# Mutating a minibinder against a Paenibacillaceae gamma-glutamylcyclotransferase

Target sequence: MYGESGRHTIRVFVYGTLLPGMPNRHIIEPYVRAMQPGRVRGRLLDAGSYPALVLEPAIGLRFVRGNWTDIDADGLPVLDELEEFYGIEEKNDYERVWIRDADEPNHEGWVYVWPTARGYPEAAGDWWPDAASNSRNRS

Starting binder: SIEVTEEELKRHGLYHNGEPPEDGDILRAIFQEKEDGERAYYLYEFKVEKNEETGTYKLTLLSKEKLR

Folding the sequences together gives this model.
Amino acid sequence: MYGESGRHTIRVFVYGTLLPGMPNRHIIEPYVRAMQPGRVRGRLLDAGSYPALVLEPAIGLRFVRGNWTDIDADGLPVLDELEEFYGIEEKNDYERVWIRDADEPNHEGWVYVWPTARGYPEAAGDWWPDAASNSRNRS
Amino acid sequence: SIEVTEEELKRHGLYHNGEPPEDGDILRAIFQEKEDGERAYYLYEFKVEKNEETGTYKLTLLSKEKLR
């Protein structure tokens, strides 16, 4: 590739409100080109209406399920805005980093994470749609 | 090439899986660069050489590709 074309895609691990059927999915839907399930090592935190992933060192035994999602590069600014990532070394909410699938080492790409847990509790499980559904059912 | 500490790698989002890179790894970063008042997004790939004596990392640019 000689750096040409607006058909560049990036691969993003989606594990929260951007999953199919979740509240913010419609924001990225126009840019989605492919998806496949996967999981990563990390802790899934429950911030109420949305989750956050905190990555776990290689010795960690916690996993988070999600979708490896191929997104048209034109969607990258849309994702950054949603996650409040303004750039490397900026004051950000989520950080955009590179990660590998826990089981399939050739599956790798970008993910938005928190550097720390910020005192939030862990979600009730490893799949945000289930954890979020249980929380809403209690009201 | 540039030489960076582990802390600098973490600040620049150049960690893989929340861990420092290994010698010989390829690191990737997407940087936003201003071009005529708009943001361009570039994918950078670096070759990593770990200096065990100093605990630092030498990053050599392998490629820079405009994404949008």

All structures and effects on binding described here were computed, not measured.

## Step 1: histidine 16 to tyrosine, tyrosine 41 to glutamate, glutamate 65 to histidine

Changing histidine 16 to tyrosine, tyrosine 41 to glutamate and glutamate 65 to histidine seemed to hurt predicted binding badly. No reliable pose remained. The binder's loop residue His16 had only grazed the target, but on its strands Tyr41 had rested against target Leu76 and Pro77, and Glu65 had hydrogen-bonded to target His8. Glutamate probably suited the nonpolar Leu76 patch poorly.

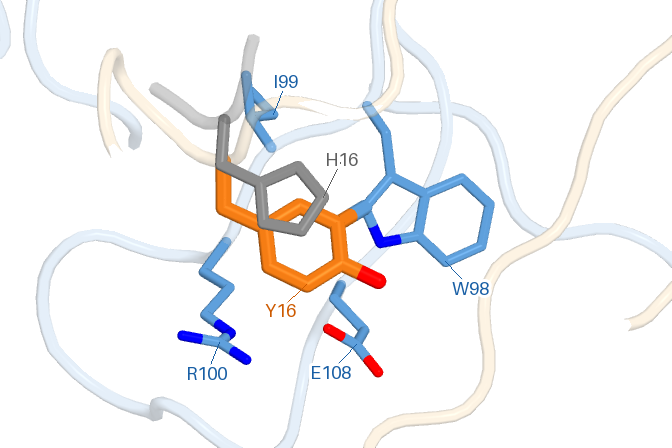
Histidine 16 to tyrosine near target Trp98 and Arg100, with the old side chain gray, the new one orange and the target blue. These views use one predicted model apiece and draw its polar contacts as dashes; the text follows the consensus of the predictions, so the two can differ.

## Step 2: glutamate 19 to lysine, tyrosine 41 to glutamine

Mutating glutamate 19 to lysine and tyrosine 41 to glutamine severely compromised predicted affinity. The complex could not be modelled with confidence. Binder Glu19, in a loop, had touched target Pro57 and hydrogen-bonded to the Ala58 backbone. Its charge reversal and the loss of the Tyr41 ring were both plausible causes.

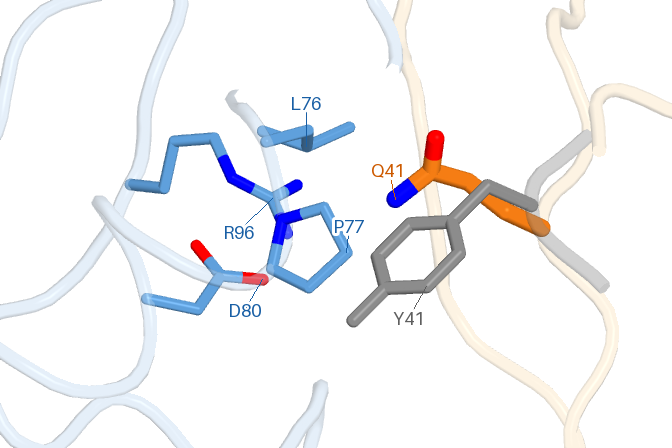
Tyrosine 41 to glutamine, overlaid on the earlier pose, near target Leu76 and Pro77.

## Step 3: isoleucine 30 to methionine, leucine 67 to tyrosine

When isoleucine 30 to methionine and leucine 67 to tyrosine were introduced, the predicted complex was much weaker. Its geometry became uncertain. Binder Ile30, on the second strand, had nestled among target Leu76, Arg96 and Trp110, while Leu67, on the last strand, had leaned against target His8. Both replacements could still pack, so shape may have mattered.

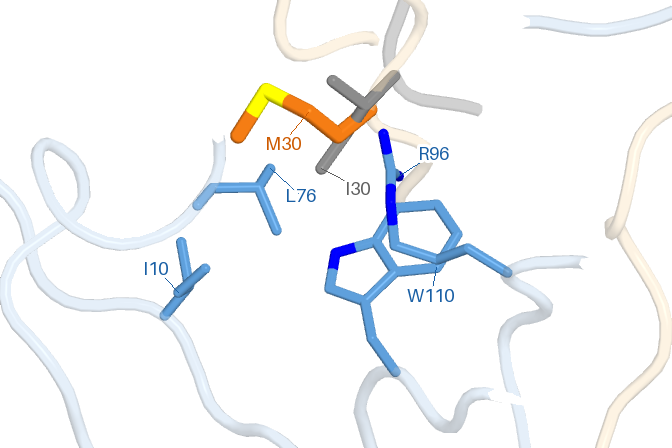
Isoleucine 30 to methionine among target Leu76, Arg96 and Trp110.

## Step 4: arginine 28 to glycine, glutamate 65 to arginine

The arginine 28 to glycine and glutamate 65 to arginine changes appeared very damaging in the model. No dependable pose emerged. Binder Arg28, on the second strand, had lain against target Trp98 and Trp110, whose rings suit a flat, cationic guanidinium group. Glycine offered no side chain, and Arg65 removed a hydrogen-bond acceptor beside target His8.

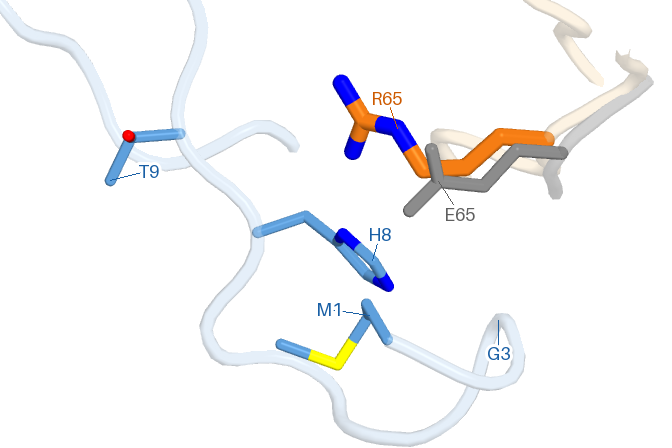
Glutamate 65 to arginine, overlaid on the earlier pose, near target His8.

## Step 5: glutamine 32 to arginine, arginine 68 to tyrosine

Mutating glutamine 32 to arginine and arginine 68 to tyrosine sharply reduced predicted affinity. The binder's placement became unreliable. Its strand residue Gln32 had hydrogen-bonded to target Asp80, and its terminal Arg68 had touched target Pro77 and formed a salt bridge with Asp74. Tyrosine could not supply that charge, which may have contributed.

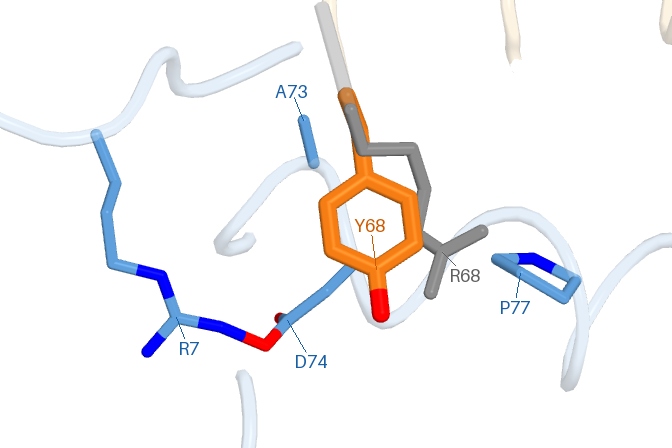
Arginine 68 to tyrosine near target Asp74 and Pro77.

## Step 6: arginine 28 to aspartate, phenylalanine 31 to tyrosine

With arginine 28 to aspartate and phenylalanine 31 to tyrosine, the modelled complex was far weaker. No trustworthy pose was found. A short anion was probably a poor partner for the target's tryptophans, and Tyr31 added a hydroxyl to a strand residue that had contacted the target's nonpolar Ile88.

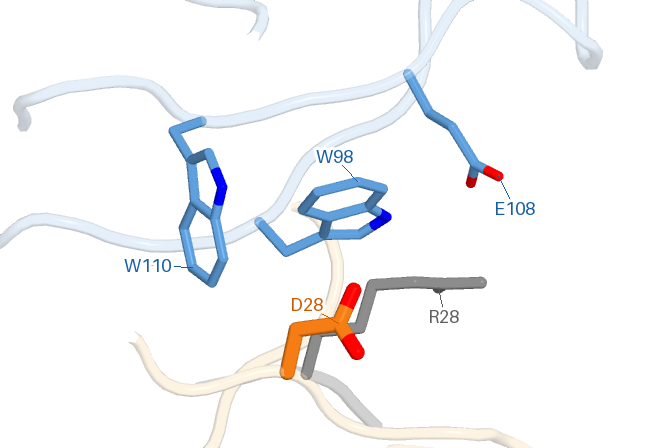
Arginine 28 to aspartate, overlaid on the earlier pose, near target Trp98, Glu108 and Trp110.

## Step 7: arginine 11 to tryptophan, alanine 29 to asparagine

Changing arginine 11 to tryptophan and alanine 29 to asparagine seemed to do great harm to predicted binding. The pose became uncertain, which the contacts did not explain: binder Arg11, in the helix, had no consistent partner, and Ala29, on a strand, had only brushed target Ile88 and Trp110.

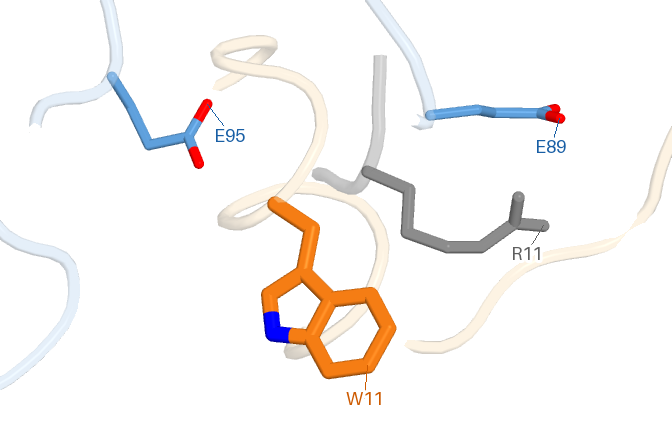
Arginine 11 to tryptophan near target Glu89 and Glu95.

## Step 8: arginine 28 to leucine, leucine 67 to alanine

The arginine 28 to leucine and leucine 67 to alanine mutations cost a great deal of predicted affinity. The binder could not be placed reliably. Leucine lacked arginine's reach and charge against the target's tryptophans, while alanine offered target His8 less surface. Either could have been responsible.

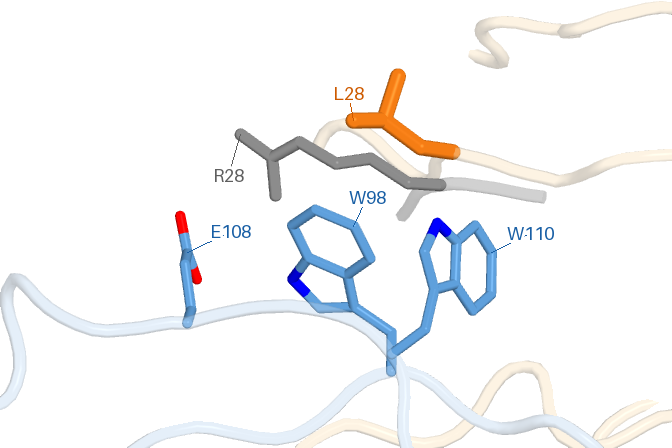
Arginine 28 to leucine near target Trp98 and Trp110.

## Step 9: arginine 28 to proline, leucine 67 to phenylalanine

When arginine 28 to proline and leucine 67 to phenylalanine were introduced, the predicted complex was much weaker. It had no dependable geometry. Besides removing the arginine, proline may have distorted the binder's strand, since it lacks a backbone NH. Phenylalanine added bulk where leucine had met target His8.

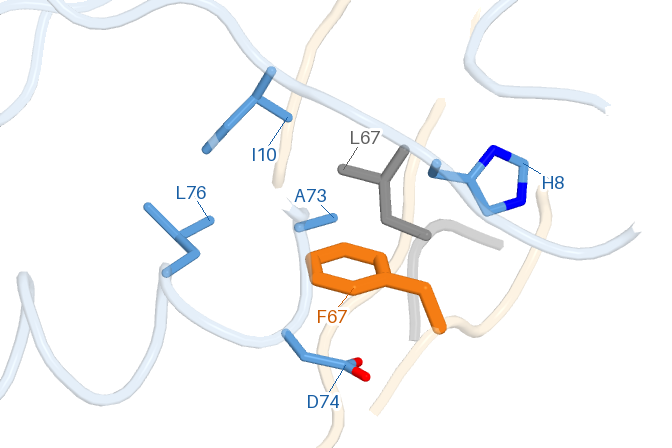
Leucine 67 to phenylalanine near target His8, Ile10 and Ala73.

## Step 10: glutamate 65 to phenylalanine, leucine 67 to lysine

The glutamate 65 to phenylalanine and leucine 67 to lysine changes looked very harmful in the model. No credible pose survived. Both original residues had contacted target His8, so their pairing of a hydrogen-bond acceptor with a compact hydrophobe probably mattered.

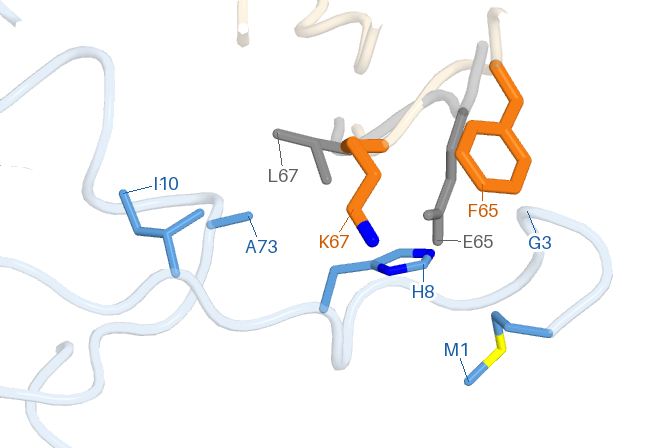
Glutamate 65 to phenylalanine and leucine 67 to lysine, overlaid on the earlier pose, near target His8.

## Step 11: histidine 12 to phenylalanine, asparagine 17 to isoleucine

Mutating histidine 12 to phenylalanine and asparagine 17 to isoleucine left predicted affinity about the same. In the binder's helix, His12 had touched target Ile88 and hydrogen-bonded to Glu89; Phe12 merely rested against Glu89. Loop residue Asn17 had hydrogen-bonded to the backbones of target Trp98 and Arg100, whereas Ile17 only grazed Leu55 and Glu56. Binder Arg11 now reached Glu89 and His16 bonded to the Trp98 backbone, perhaps compensating. The starting design remained the incumbent.

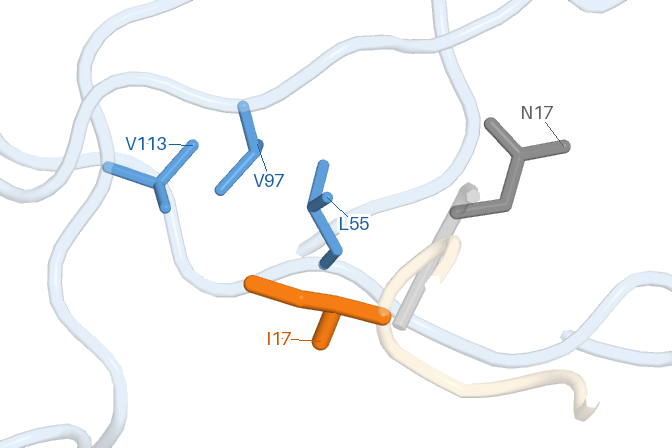
Asparagine 17 to isoleucine, with the old binder overlaid on the new pose, near target Leu55 and Val97.

## Step 12: arginine 28 to leucine, isoleucine 30 to valine

With arginine 28 to leucine and isoleucine 30 to valine, the modelled complex was far weaker. Its pose was unreliable. Both side chains that had shared target Trp110 became shorter, probably leaving that ring poorly covered.

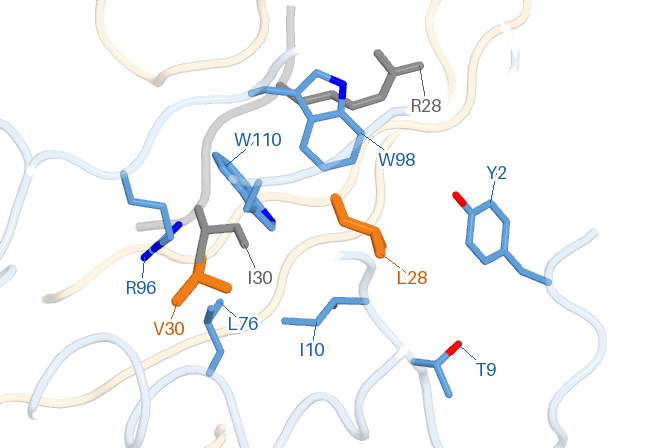
Arginine 28 to leucine and isoleucine 30 to valine near target Leu76, Trp98 and Trp110.

## Step 13: histidine 12 to leucine, histidine 16 to asparagine

Changing histidine 12 to leucine and histidine 16 to asparagine seemed to help predicted binding. Binder Leu12 kept contact with target Ile88 and Glu89 but gave up the hydrogen bond, and Asn16, like its predecessor, only skimmed target Trp98 and Arg100. Leucine may have suited Ile88, but the contacts did not clearly explain the gain. This variant became the incumbent.

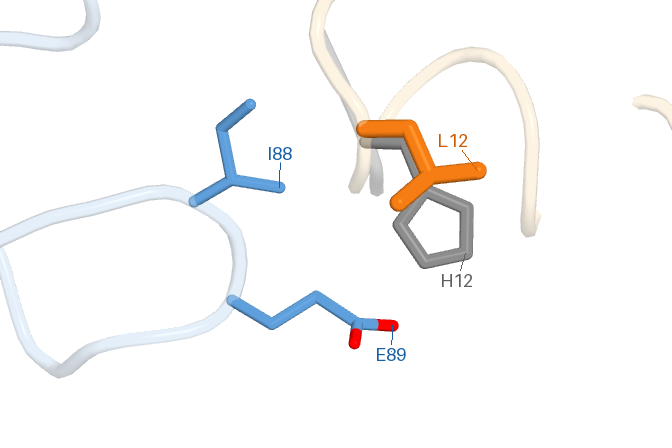
Histidine 12 to leucine beside target Ile88 and Glu89.

## Step 14: glycine 13 to histidine, arginine 39 to lysine

The glycine 13 to histidine and arginine 39 to lysine mutations boosted predicted affinity. Binder Gly13, in a loop, had scarcely reached target Val97. His13 settled against target Phe85, Ile88 and Glu95 and hydrogen-bonded to Glu95 and the Arg96 backbone, while binder Leu12 loosened its hold on Ile88 and Glu89. On the third strand, Arg39 had lacked a steady partner and Lys39 only brushed target Tyr86. A ring able both to pack and to hydrogen-bond was the likelier cause, though it was not tested alone. Both mutations joined the incumbent.

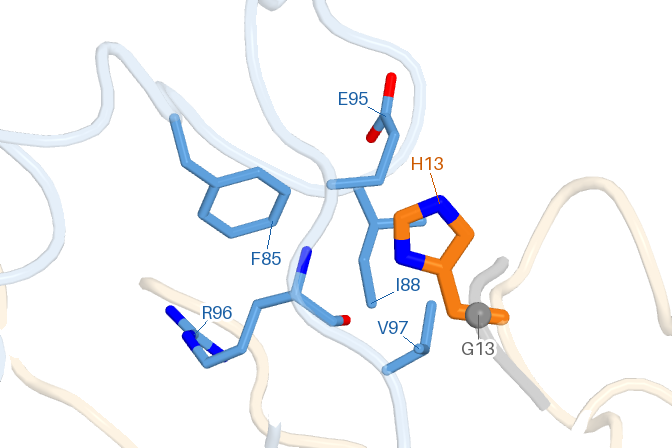
Glycine 13 to histidine among target Phe85, Ile88, Glu95 and Arg96.

## Step 15: tyrosine 15 to arginine, glutamate 19 to leucine, valine 48 to alanine

When tyrosine 15 to arginine, glutamate 19 to leucine and valine 48 to alanine were introduced, the predicted complex was tighter. Binder Leu19 traded a hydrogen bond to the target's Ala58 backbone for packing against that residue, perhaps avoiding the cost of desolvating a carboxylate. Loop position 15 still only grazed target Trp98, strand position 48 still had no steady partner, and binder Asn17 lost its packing with target Arg100. The source of the gain was unclear, but all three mutations were carried forward.

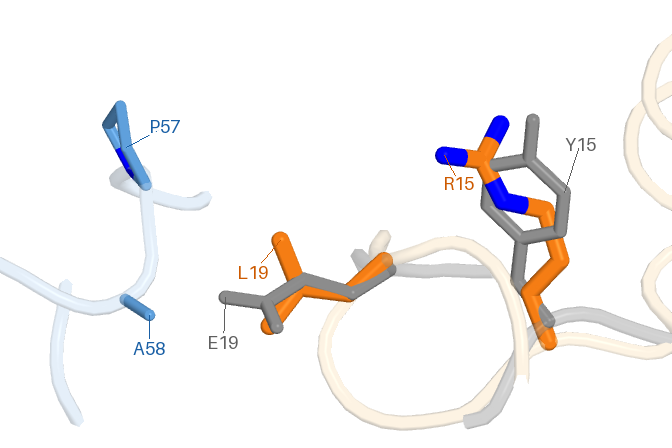
Glutamate 19 to leucine and tyrosine 15 to arginine, with target Pro57 and Ala58.

## Step 16: tyrosine 41 to phenylalanine, leucine 67 to methionine

The tyrosine 41 to phenylalanine and leucine 67 to methionine changes seemed to hurt predicted binding greatly. Binder Phe41 still lay against target Leu76 and Pro77, and Met67 kept target His8 and added Ala73. Binder Ile30 lost contact with target Arg96, but that hardly explained so large a drop.

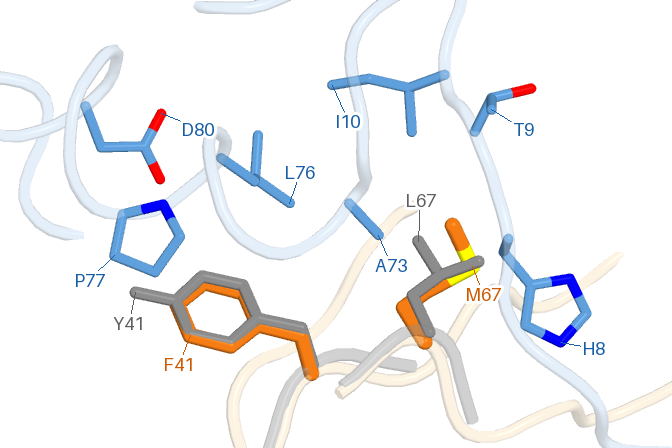
Tyrosine 41 to phenylalanine and leucine 67 to methionine near target His8, Ala73, Leu76 and Pro77.

## Step 17: leucine 12 to isoleucine, isoleucine 30 to valine, arginine 68 to asparagine

Mutating leucine 12 to isoleucine, isoleucine 30 to valine and arginine 68 to asparagine severely compromised predicted affinity. No reliable pose remained. Binder Leu12 was by now marginal to the interface, so suspicion fell on the smaller Val30 and on Asn68, which could not form a salt bridge with target Asp74.

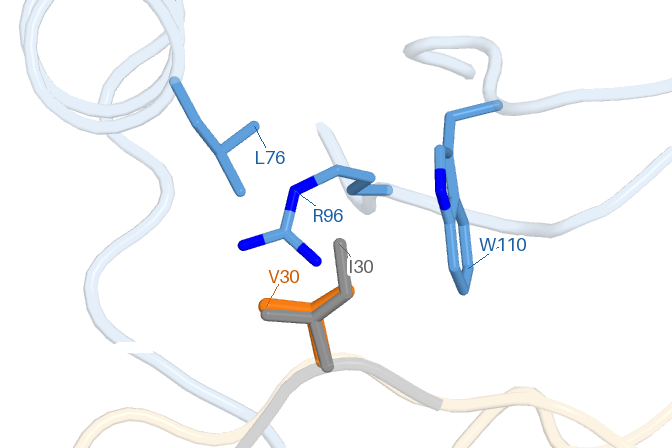
Isoleucine 30 to valine among target Leu76, Arg96 and Trp110.

## Step 18: leucine 19 to alanine, arginine 28 to glutamine

With leucine 19 to alanine and arginine 28 to glutamine, the modelled complex was much weaker. Its arrangement was uncertain. In the incumbent, Arg28 both lay against the target's tryptophans and formed a salt bridge with its Glu108, which neutral glutamine could not reproduce. Alanine also offered less surface to target Ala58.

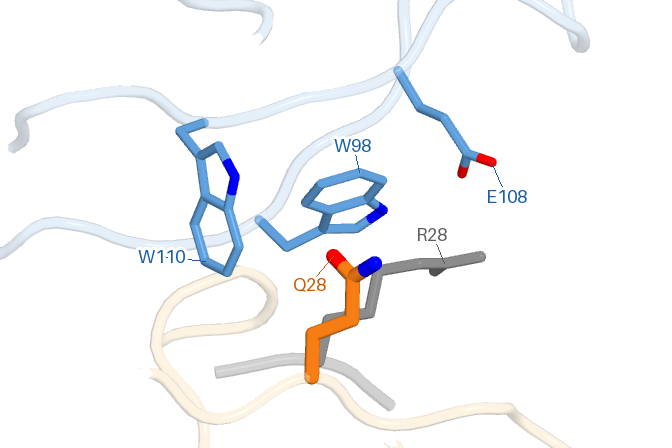
Arginine 28 to glutamine, overlaid on the earlier pose, near target Trp98, Glu108 and Trp110.

## Step 19: histidine 13 to tryptophan, asparagine 17 to glutamate, isoleucine 30 to phenylalanine

Changing histidine 13 to tryptophan, asparagine 17 to glutamate and isoleucine 30 to phenylalanine appeared very damaging to predicted binding. The binder could not be placed confidently. The larger rings may have crowded the sites that His13 and Ile30 had filled, and Glu17 may have disturbed the loop's bonding to the target backbone.

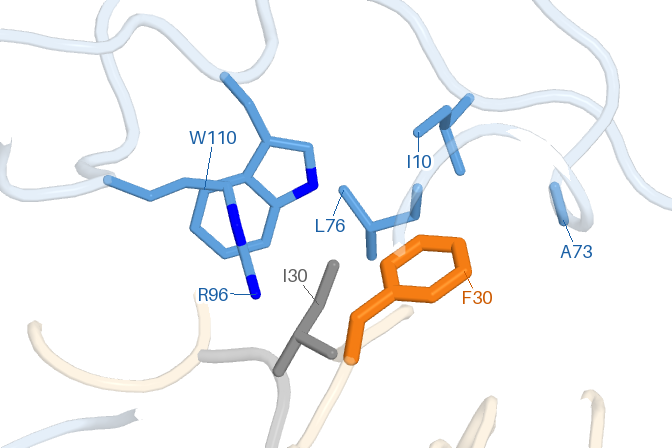
Isoleucine 30 to phenylalanine among target Leu76, Arg96 and Trp110.

## What the target wants from a binder

The best design came from step 15 and carried the mutations of steps 13, 14 and 15. It was predicted to bind far better than the start, with a confidently modelled interface.

Final binder: SIEVTEEELKRLHLRNNGLPPEDGDILRAIFQEKEDGEKAYYLYEFKAEKNEETGTYKLTLLSKEKLR

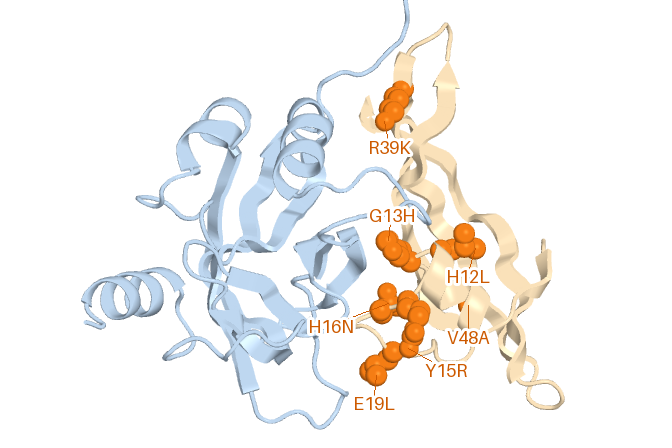
The final complex, with the target pale blue, the binder pale orange and the mutated side chains as orange spheres.

On the binder's strands, the predictions favored a long cation, Arg28, against target Trp98, Trp110 and Glu108, and a branched hydrophobe, Ile30, among target Leu76, Arg96 and Trp110. Binder Leu43 also met Trp110, Phe31 met Ile88, and the Tyr41 ring covered Leu76 and Pro77. Binder Glu65, the Lys66 backbone and Leu67 held target His8, while the cations Arg68 and Arg11 paired with target Asp74 and Glu89, respectively.

The gains came with changes mainly in the binder's helix and following loop. There the predictions favored a compact, hydrogen-bonding ring, His13, beside target Phe85 and Glu95, and a hydrophobe, Leu19, at target Ala58. Binder Asn17 bonded to the target backbone at Trp98 and Arg100, though one variant replaced it without predicted loss.

The predictions argued against removing the charge at binder positions 28 and 68 or reshaping positions 30, 41, 65 and 67, where even conservative substitutions appeared only in much poorer variants. Because mutations always came in groups, each preference remains an inference.